The starting design was a 67-residue minibinder directed against LptC, a lipopolysaccharide export protein from a gammaproteobacterium. Modelling could not place it on the target with any certainty.

Target sequence: MTTSWGSALVFVIFGALTFWLWQQLDETQGYIMPIGVHEPDYYIEDMVRNTLDENGALKNVLYADLVTHFPDDDTTELDRPRMEIYNGKSDPWYVIAESGWVSSGSEVVLLHGEVEIWRLDKTGNREFEVITSELRVLPQEQYAETSDPATITSKATISRTIGMRANFAHDRLELLKQVRSRHEVNPQI

Starting binder: MSEVEKKLVEIFSKPPGYSFDPKDNTIKFPAGIDLVLMPAEKPEESADPNEIPFFIDEDGKPIPVDQ

Folding the sequences together gives this model.
Amino acid sequence: MTTSWGSALVFVIFGALTFWLWQQLDETQGYIMPIGVHEPDYYIEDMVRNTLDENGALKNVLYADLVTHFPDDDTTELDRPRMEIYNGKSDPWYVIAESGWVSSGSEVVLLHGEVEIWRLDKTGNREFEVITSELRVLPQEQYAETSDPATITSKATISRTIGMRANFAHDRLELLKQVRSRHEVNPQI
Amino acid sequence: MSEVEKKLVEIFSKPPGYSFDPKDNTIKFPAGIDLVLMPAEKPEESADPNEIPFFIDEDGKPIPVDQ
């Protein structure tokens, strides 16, 4: 059956409607494609992320009460992030912060506000504790750094520094500037 | 060895299981944790009076860090 004038009109109307719909979608997407707009697209409650090493052993665990993703720069905000770092050699390192930020590709985690880092003794008490702020973590390297003041407390010592690098993989902390250390007769941890 | 290093060796020789190694600028802890002091930092004089460096000796007396 040959196409009539009525069939040609239907194709034109359908084409125009399809084009009009695509324009509406483009405007909507263009409007929400956000030069200068930083709005979330999804969130996750009670997030737990396990990372394993090449042998399938636990390398770290990241927790957060709320995870909010931003599509404009592909970044993520964390509410009350908590991290456990397993180096396979010693007891785990624990890290907490008030909030956090995760880079595109999750290569860098920024921990904001007061940051606490510790190890536990065999009775479950903190045997080694760091109080600092604004910690930059490279989770894949089990590494962290800050330029802020840090206080390092153990049973017998208190040390203070401006700036610190933490190598959790090797249980080493580098104290960068203005280091002050003292023997503490009555440790506060 | 500087005066700071001598004081660190003295202070960290007293608690059991602690030490300071002046060759490596490292405070060693009983839990196997190493604190590395970065040796190239030169102290600057601070205008903030709350940034006074000190150590507490075994008798509880403060000792200036940079004497």
């Amino acid at each position: 059956m040959t196409t009539s004038w009525g069939s040609a009109l239907v194709f034109v109307i359908f084409g125009a409607l399809t084009f009009w719909l695509w324009q509406q979608l483009d405007e909507t997407q263009g409007y929400i494609m956000p030069i200068g707009v930083h709005e979330p697209d999804y969130y996750i409650e009670d997030m737990v992320r396990n990372t394993l090493d090449e042998n399938g052993a636990l390398k770290n665990v990241l927790y957060a009460d709320l995870v909010t993703h931003f599509p404009d720069d592909d970044t993520t905000e964390l509410d009350r992030p908590r991290m456990e770092i397993y180096n396979g050699k010693s007891d785990p390192w624990y890290v907490i912060a008030e909030s956090g930020w995760v880079s595109s590709g999750s290569e860098v985690v920024l921990l904001h506000g007061e940051v606490e880092i510790w190890r536990l003794d065999k009775t479950g008490n903190r045997e080694f504790e760091v109080i600092t702020s604004e910690l930059r973590v490279l989770p894949q390297e089990q590494y962290a750094e800050t330029s802020d003041p840090a206080t390092i407390t153990s049973k017998a010592t208190i040390s203070r520094t401006i700036g610190m690098r933490a190598n959790f993989a090797h249980d080493r902390l580098e104290l960068l500037k203005q280091v002050r250390s003292r023997h503490e007769v009555n440790p506060q941890i | 060895m500087s005066e700071v290093e001598k004081k660190l060796v003295e202070i960290f020789s007293k608690p059991p299981g602690y030490s300071f190694d002046p060759k490596d600028n490292t405070i060693k802890f009983p839990a196997g944790i190493d604190l590395v002091l970065m040796p190239a930092e030169k102290p600057e004089e601070s205008a903030d009076p709350n940034e006074i460096p000190f150590f507490i000796d075994e008798d509880g007396k403060p000792i200036p860090v940079d004497q």

All structures and binding effects described here were inferred by computation, not observed. In each round a script mutated the reference, the best design up to that point. Residues numbered up to 67 are the binder's, and all higher numbers refer to the target.

## Round 1: positions 37, 41, 56 and 58

Carrying glutamate in place of Leu37, methionine in place of both Glu41 and Ile56, and valine in place of Glu58, the modelled complex appeared less stable than the starting design's. Two hydrophobic strand residues and two acidic loop residues had changed. Neither design had a reliable placement, so contacts could not explain the difference, and the starting design remained the reference.

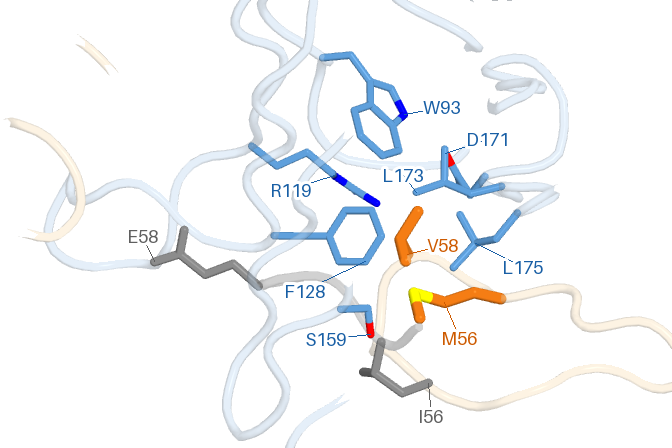
Methionine at 56 and valine at 58, with the old binder overlaid on the new pose and target residues including Trp93, Phe128 and Leu173 (old side chains gray, new orange, target blue). The close-ups each come from a single predicted structure, whose polar contacts are dashed; the discussion ignores those that don't recur across predictions.

## Round 2: position 11

Against the target, the variant with phenylalanine in place of Ile11 was predicted to perform better than the reference. A defined binding mode emerged, in which this residue of the first helix lay against the target's Ser181, Arg182 and His183 and made a backbone hydrogen bond to His183. A broad, flat ring probably covered this stretch of strand better than a branched side chain could. The variant became the reference.

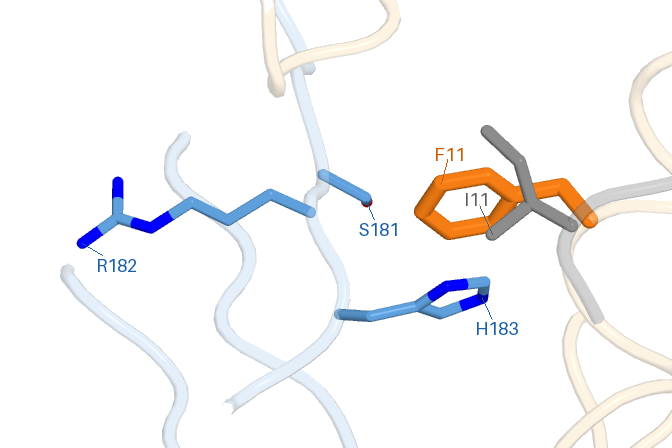
Phenylalanine in place of Ile11, with target Ser181, Arg182 and His183.

## Round 3: position 54

With methionine in place of Phe54, the binder was expected to bind more tightly. The phenylalanine, in the fourth strand, had rested on the target's Val179 and shared a backbone hydrogen bond with it, whereas methionine only grazed that residue. The contacts therefore did not account for the gain, though a flexible chain may have been easier to accommodate than a ring. Methionine was kept.

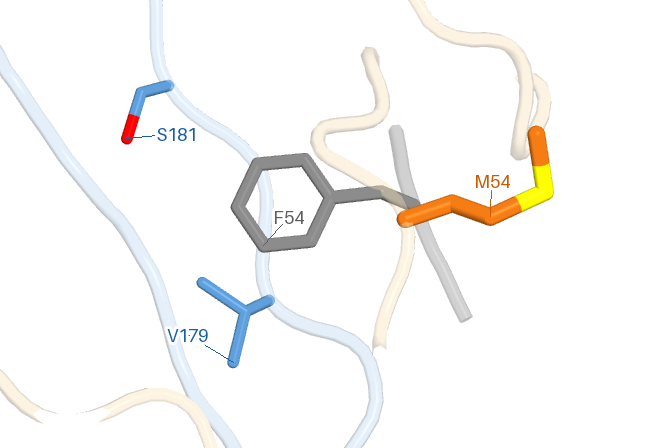
Methionine in place of Phe54, with target Val179 and Ser181.

## Round 4: positions 18, 31, 36 and 38

Substituting histidine for Tyr18, lysine for Ala31, threonine for Val36 and isoleucine for Met38 seemed to hurt predicted binding badly. The binder no longer had a dependable placement. In the reference, Tyr18 had hydrogen-bonded to the target's Ser154 and Ala156, and Ala31 had brushed Arg119 and Glu127. The backbone of Val36 had paired with Leu173 and Leu175, and that of Met38 with Leu175. With several anchors altered together, no single mutation could be blamed, and all were dropped.

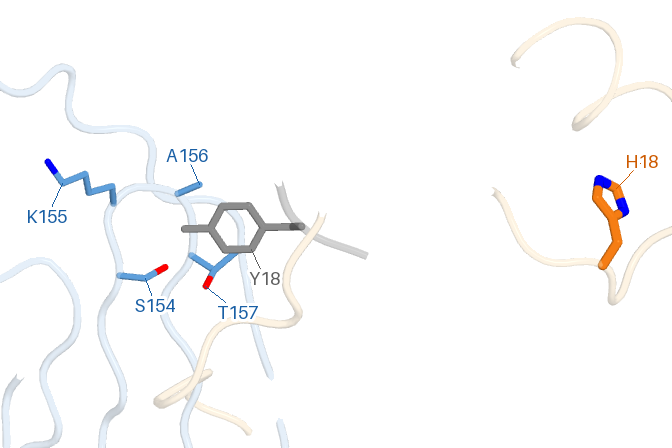
Histidine in place of Tyr18, overlaid on the earlier pose, with target Ser154, Lys155, Ala156 and Thr157.

## Round 5: position 38

In silico, phenylalanine in place of Met38 lowered affinity sharply. Methionine, in the loop after the third strand, had lain along the target's Glu174, Leu175 and Leu176. The ring kept the backbone bond to Leu175 but rested only on Leu176, and the binder's Leu37 lost its hold on Val179. A rigid, bulky group apparently fitted poorly here, and methionine stayed.

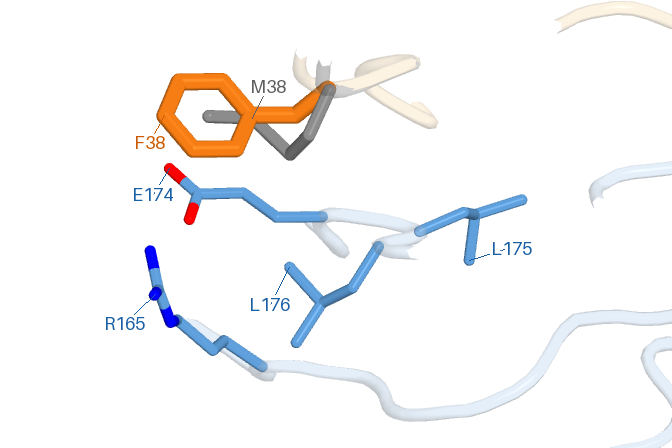
Phenylalanine in place of Met38, with target Arg165, Glu174, Leu175 and Leu176.

## Round 6: positions 11, 18, 56 and 58

The computed effect of aspartate in place of Phe11, arginine in place of Tyr18, lysine in place of Ile56 and isoleucine in place of Glu58 was strongly detrimental. The binding mode became uncertain. Positions 56 and 58 had made no lasting contact with the target, so suspicion fell on the exchange of two interface rings for charged groups, although a charge in the fourth strand might also have disturbed the fold. The reference stood.

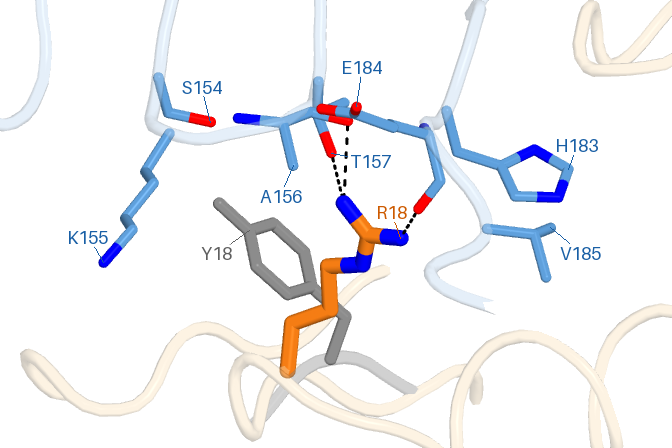
Arginine in place of Tyr18, with target residues including Ser154, Ala156 and His183.

## Round 7: position 11

Carrying methionine in place of Phe11, the modelled complex appeared far less stable than the reference. Where the ring had covered the target's Ser181 through His183, methionine merely skimmed His183 and Val185, and the binder's Lys14 lost contact with His183. Hydrophobicity alone seemed insufficient at this position, and phenylalanine was retained.

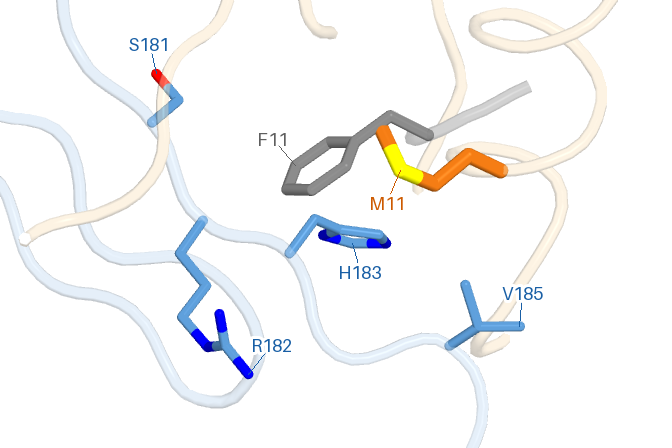
Methionine in place of Phe11, with target Ser181, Arg182, His183 and Val185.

## Round 8: position 40

The variant with serine in place of Ala40 was predicted to outperform the reference. This loop position had lightly touched the target's Leu176, and serine extended that glancing contact to Lys177 and Gln178. Elsewhere, the binder's Phe12 settled against Ser181. A small polar group plausibly suited the polar target loop, although no new hydrogen bond appeared. The mutation was carried forward.

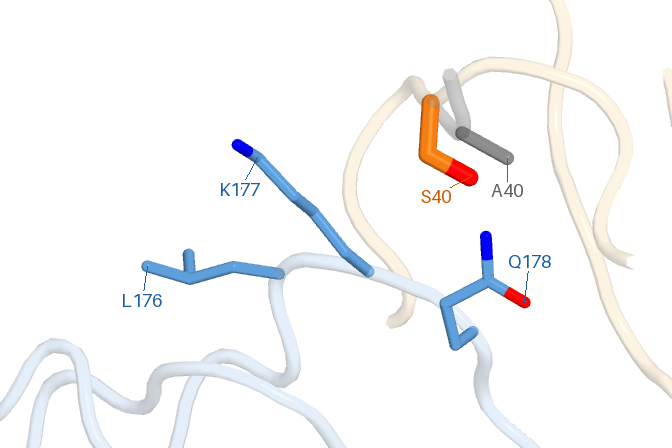
Serine in place of Ala40, with target Leu176, Lys177 and Gln178.

## Round 9: position 51

With arginine in place of Glu51, the binder was expected to bind much less tightly. From its loop, the glutamate had formed salt bridges with the target's Arg160 and Arg180. Arginine found no lasting partner, the binder shifted, and Phe11 left Ser181 and Arg182. Reversing the charge beside an arginine-rich patch probably turned attraction into repulsion, and new contacts from Phe12 and Lys14 did not compensate. Glutamate stayed.

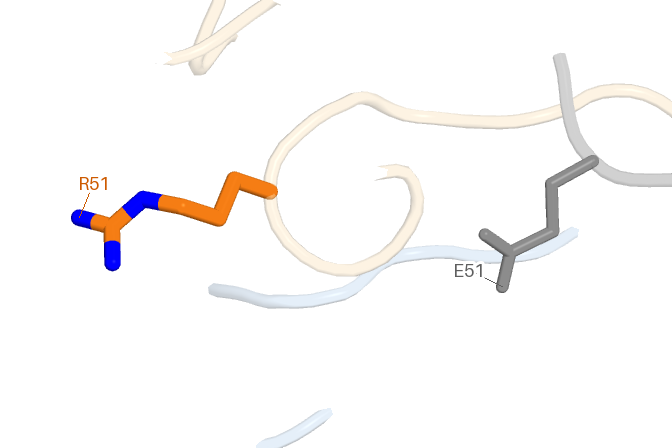
Arginine in place of Glu51, with the old binder overlaid on the new pose and no target residue near enough to draw.

## Round 10: positions 31, 34, 44 and 53

Introducing aspartate in place of both Ala31 and Glu44, tyrosine in place of Asp34 and alanine in place of Pro53 seemed to help predicted binding. Tyr34, in the third strand, preserved the backbone pairing with the target's Asp171 and Leu173, and traded a salt bridge with Arg172 for packing against it. Asp44 kept a backbone hydrogen bond to Arg180 and added one to Gln178, while Ala53 stayed in light contact with Val179.

There were apparent costs, since Asp31 sat near the like-charged Glu127 and Phe12 loosened from Thr157 and Ser181. Credit could not be divided among the mutations, and all four entered the reference.

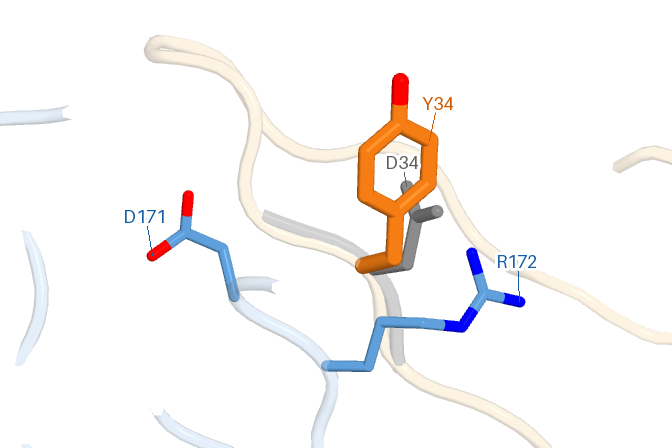
Tyrosine in place of Asp34, with target Asp171 and Arg172.

## Round 11: position 54

In silico, tyrosine in place of Met54 reduced affinity. In the current reference, methionine lay against the target's Val179 and paired with its backbone. Tyrosine did the same and added a hydrogen bond to Ser181, but Asp44 lost its bond to Gln178. Both aromatic residues tried here had now trailed methionine, which suggested that flexibility mattered more than an extra polar contact. Methionine remained.

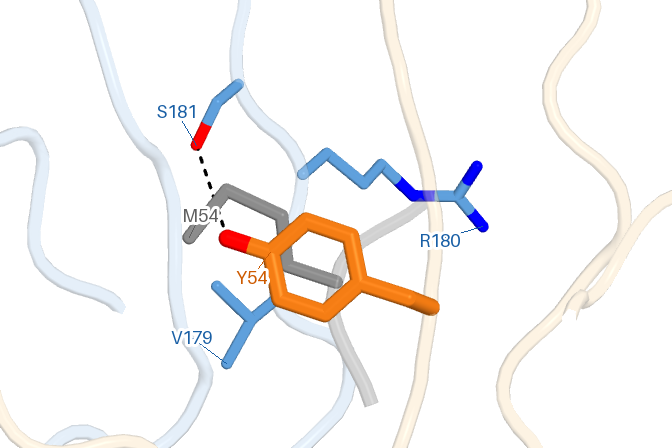
Tyrosine in place of Met54, with target Val179, Arg180 and Ser181.

## Round 12: position 11

The predicted effect of restoring isoleucine in place of Phe11 was detrimental. Like methionine, it made only faint contact with the target's His183 and Val185. The binder's Phe12 moved onto His183, while Pro15 lost its packing there and Tyr18 its packing against Ser154. The ring at 11 thus appeared to help seat its neighbours, and it was kept.

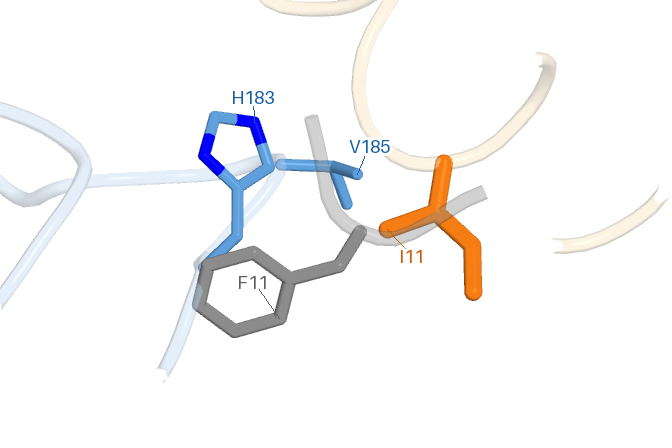
Isoleucine in place of Phe11, with the old binder overlaid on the new pose and target His183 and Val185.

## Round 13: position 38

Carrying tyrosine in place of Met38, the complex appeared much less stable in the model. Locally, tyrosine preserved methionine's contacts and added a hydrogen bond to the target's Glu174. However, the binder's Phe11 lost its packing against Ser181 and Arg182 and its bond to His183. As with phenylalanine, a ring here seemed to be accommodated at the expense of contacts elsewhere. The variant was set aside.

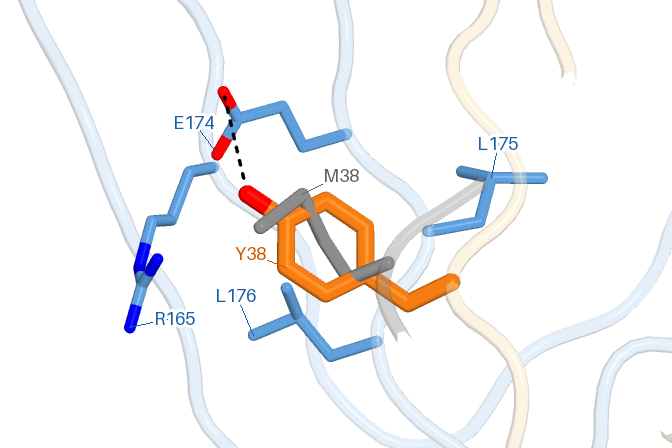
Tyrosine in place of Met38, with target Arg165, Glu174, Leu175 and Leu176.

## Round 14: position 38

The variant with aspartate in place of Met38 was predicted to perform far worse than the reference. It gained a salt bridge with the target's Arg165 but put a negative charge beside Glu174, and of methionine's packing it kept only that against Leu176. The binder's Leu35 also parted from Ile152, and Asp44 lost its bond to Gln178. Repulsion and lost contacts probably outweighed the new ion pair, and the reference was unchanged.

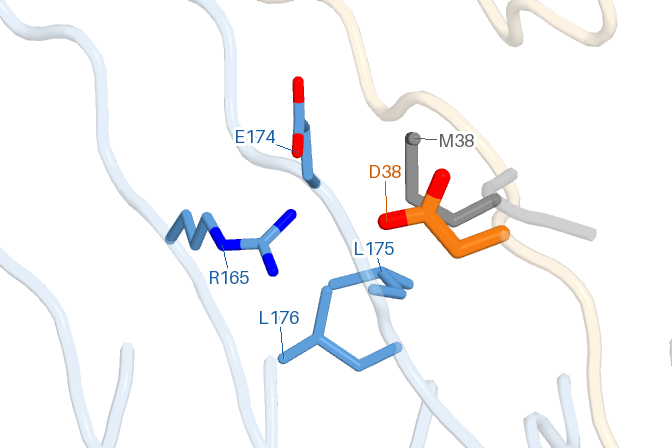
Aspartate in place of Met38, with target Arg165, Glu174, Leu175 and Leu176.

## Round 15: position 12

With isoleucine in place of Phe12, the binder was expected to bind far more weakly. This helix residue had only brushed the target's Thr157 and Ser181. Isoleucine lay against His183 instead, while Phe11 lost its grip on Ser181 and Arg182 and its bond to His183. Despite its light contacts, Phe12 may have held the helix in the orientation its neighbour needed. It was retained.

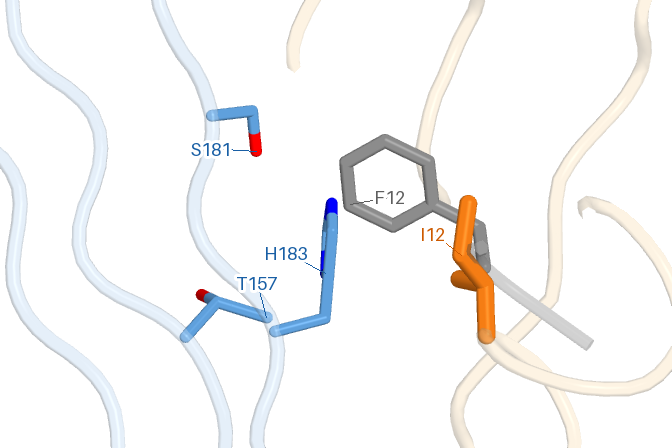
Isoleucine in place of Phe12, with target Thr157, Ser181 and His183.

## Round 16: positions 50 and 51

The change to phenylalanine in place of Asn50 and aspartate in place of Glu51 seemed to hurt greatly in the prediction. Position 50 moved from the fringe of the target's Ser181 through His183 to that of Gln178. Asp51 paired with the backbone of Gln178 and Val179 and lacked glutamate's salt bridge to Arg160. The binder's Glu41 gained a bridge to Lys177, but Asp44 lost its backbone bonds to the target.

This segment had apparently slipped along the target. Either the shorter acid or the new ring could have been responsible, and neither was kept.

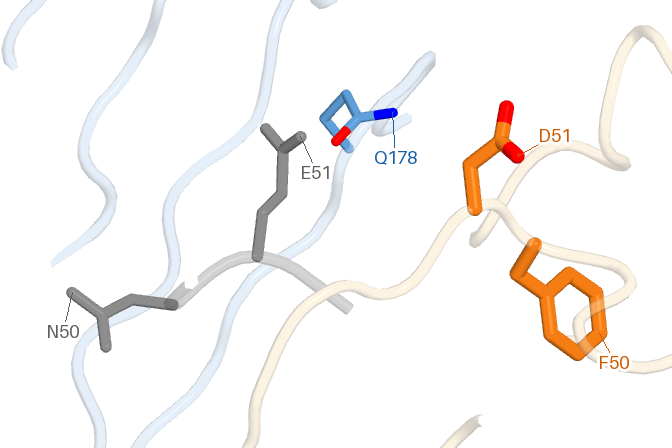
Phenylalanine at 50 and aspartate at 51, with the old binder overlaid on the new pose and target Gln178.

## Round 17: position 38

In silico, glutamate in place of Met38 lowered affinity, though less severely than aspartate had. It kept the backbone bond to the target's Leu175 and lay against Glu174 and Leu176, but again brought a like charge close to Glu174. Its longer chain may have preserved more of methionine's packing without escaping the repulsion. The mutation was not adopted.

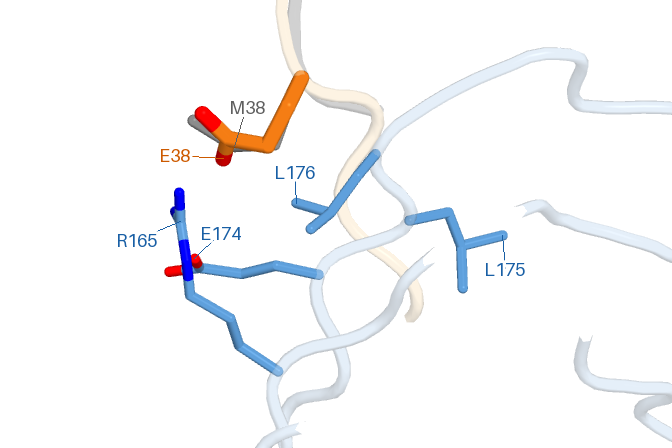
Glutamate in place of Met38, with target Arg165, Glu174, Leu175 and Leu176.

## Round 18: positions 29 and 38

The computed effect of glycine in place of Phe29 and serine in place of Met38 was beneficial. Glycine gave up the contacts that the ring had made from the second strand with the target's Phe128 and Ser154. Serine kept the backbone bond to Leu175, touched Leu176 and hydrogen-bonded to Glu174, without the bulk of tyrosine or the charge of the acids.

Elsewhere, Phe12 regained Ser181, Tyr18 added a bond to the backbone of Lys155, and the like-charge encounter between Asp31 and Glu127 disappeared. Neither mutation was tested alone, so the gain belonged to the pair, which became the reference.

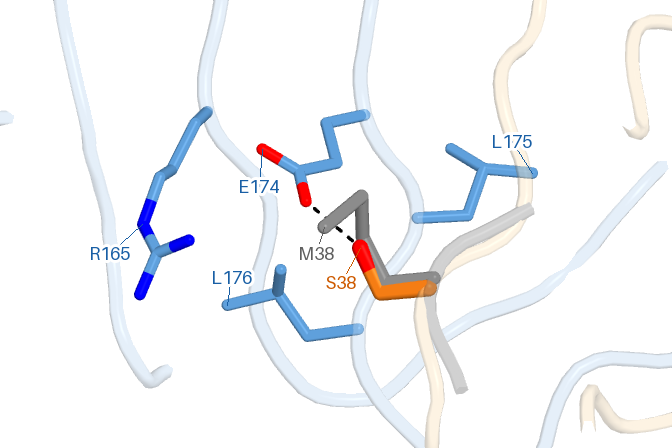
Serine in place of Met38, with target Arg165, Glu174, Leu175 and Leu176.

## The resulting design

The variant from round 18 was the best overall, with a confidently modelled interface and predicted binding far better than at the start. It carried Phe11, Gly29, Asp31, Tyr34, Ser38, Ser40, Asp44, Ala53 and Met54 as its mutations.

Final binder: MSEVEKKLVEFFSKPPGYSFDPKDNTIKGPDGIYLVLSPSEKPDESADPNEIAMFIDEDGKPIPVDQ

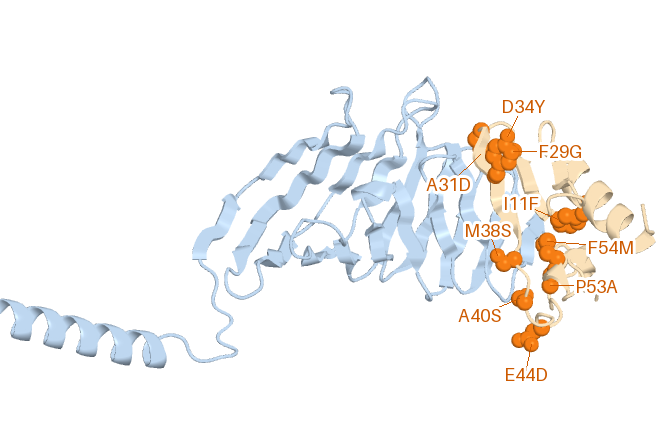
The whole final complex, with the target pale blue, the binder pale orange and side chains that differ from the start as orange spheres.

## What the predictions favored

The predictions favored a binder that paired its backbone with the target's strands, using Tyr34, Val36 and Ser38 along Asp171 to Leu175, and Ile52 and Met54 along Val179 to Ser181. Hydrophobic side chains accompanied this pairing: Ile33 met Trp93 and Phe128, Leu35 lay among Phe128, Ile152, Leu173 and Leu175, and Leu37 covered Val179. Tyr18 supplied packing and hydrogen bonds around Ser154 to Thr157, although it was never varied alone.

The clearest preferences were for phenylalanine at 11 over the target's Ser181 to His183, phenylalanine beside it at 12, glutamate at 51 facing Arg160, and flexible methionine at 54. Serine was favored at 40, and also at 38 when accompanied by glycine at 29.

The models disfavored aliphatic replacements at 11 or 12, positive charge at 51, rings at 38 or 54, and acids at 38 beside the target's Glu174. An added hydrogen bond or salt bridge was repeatedly a poor bargain when established contacts elsewhere were lost with it.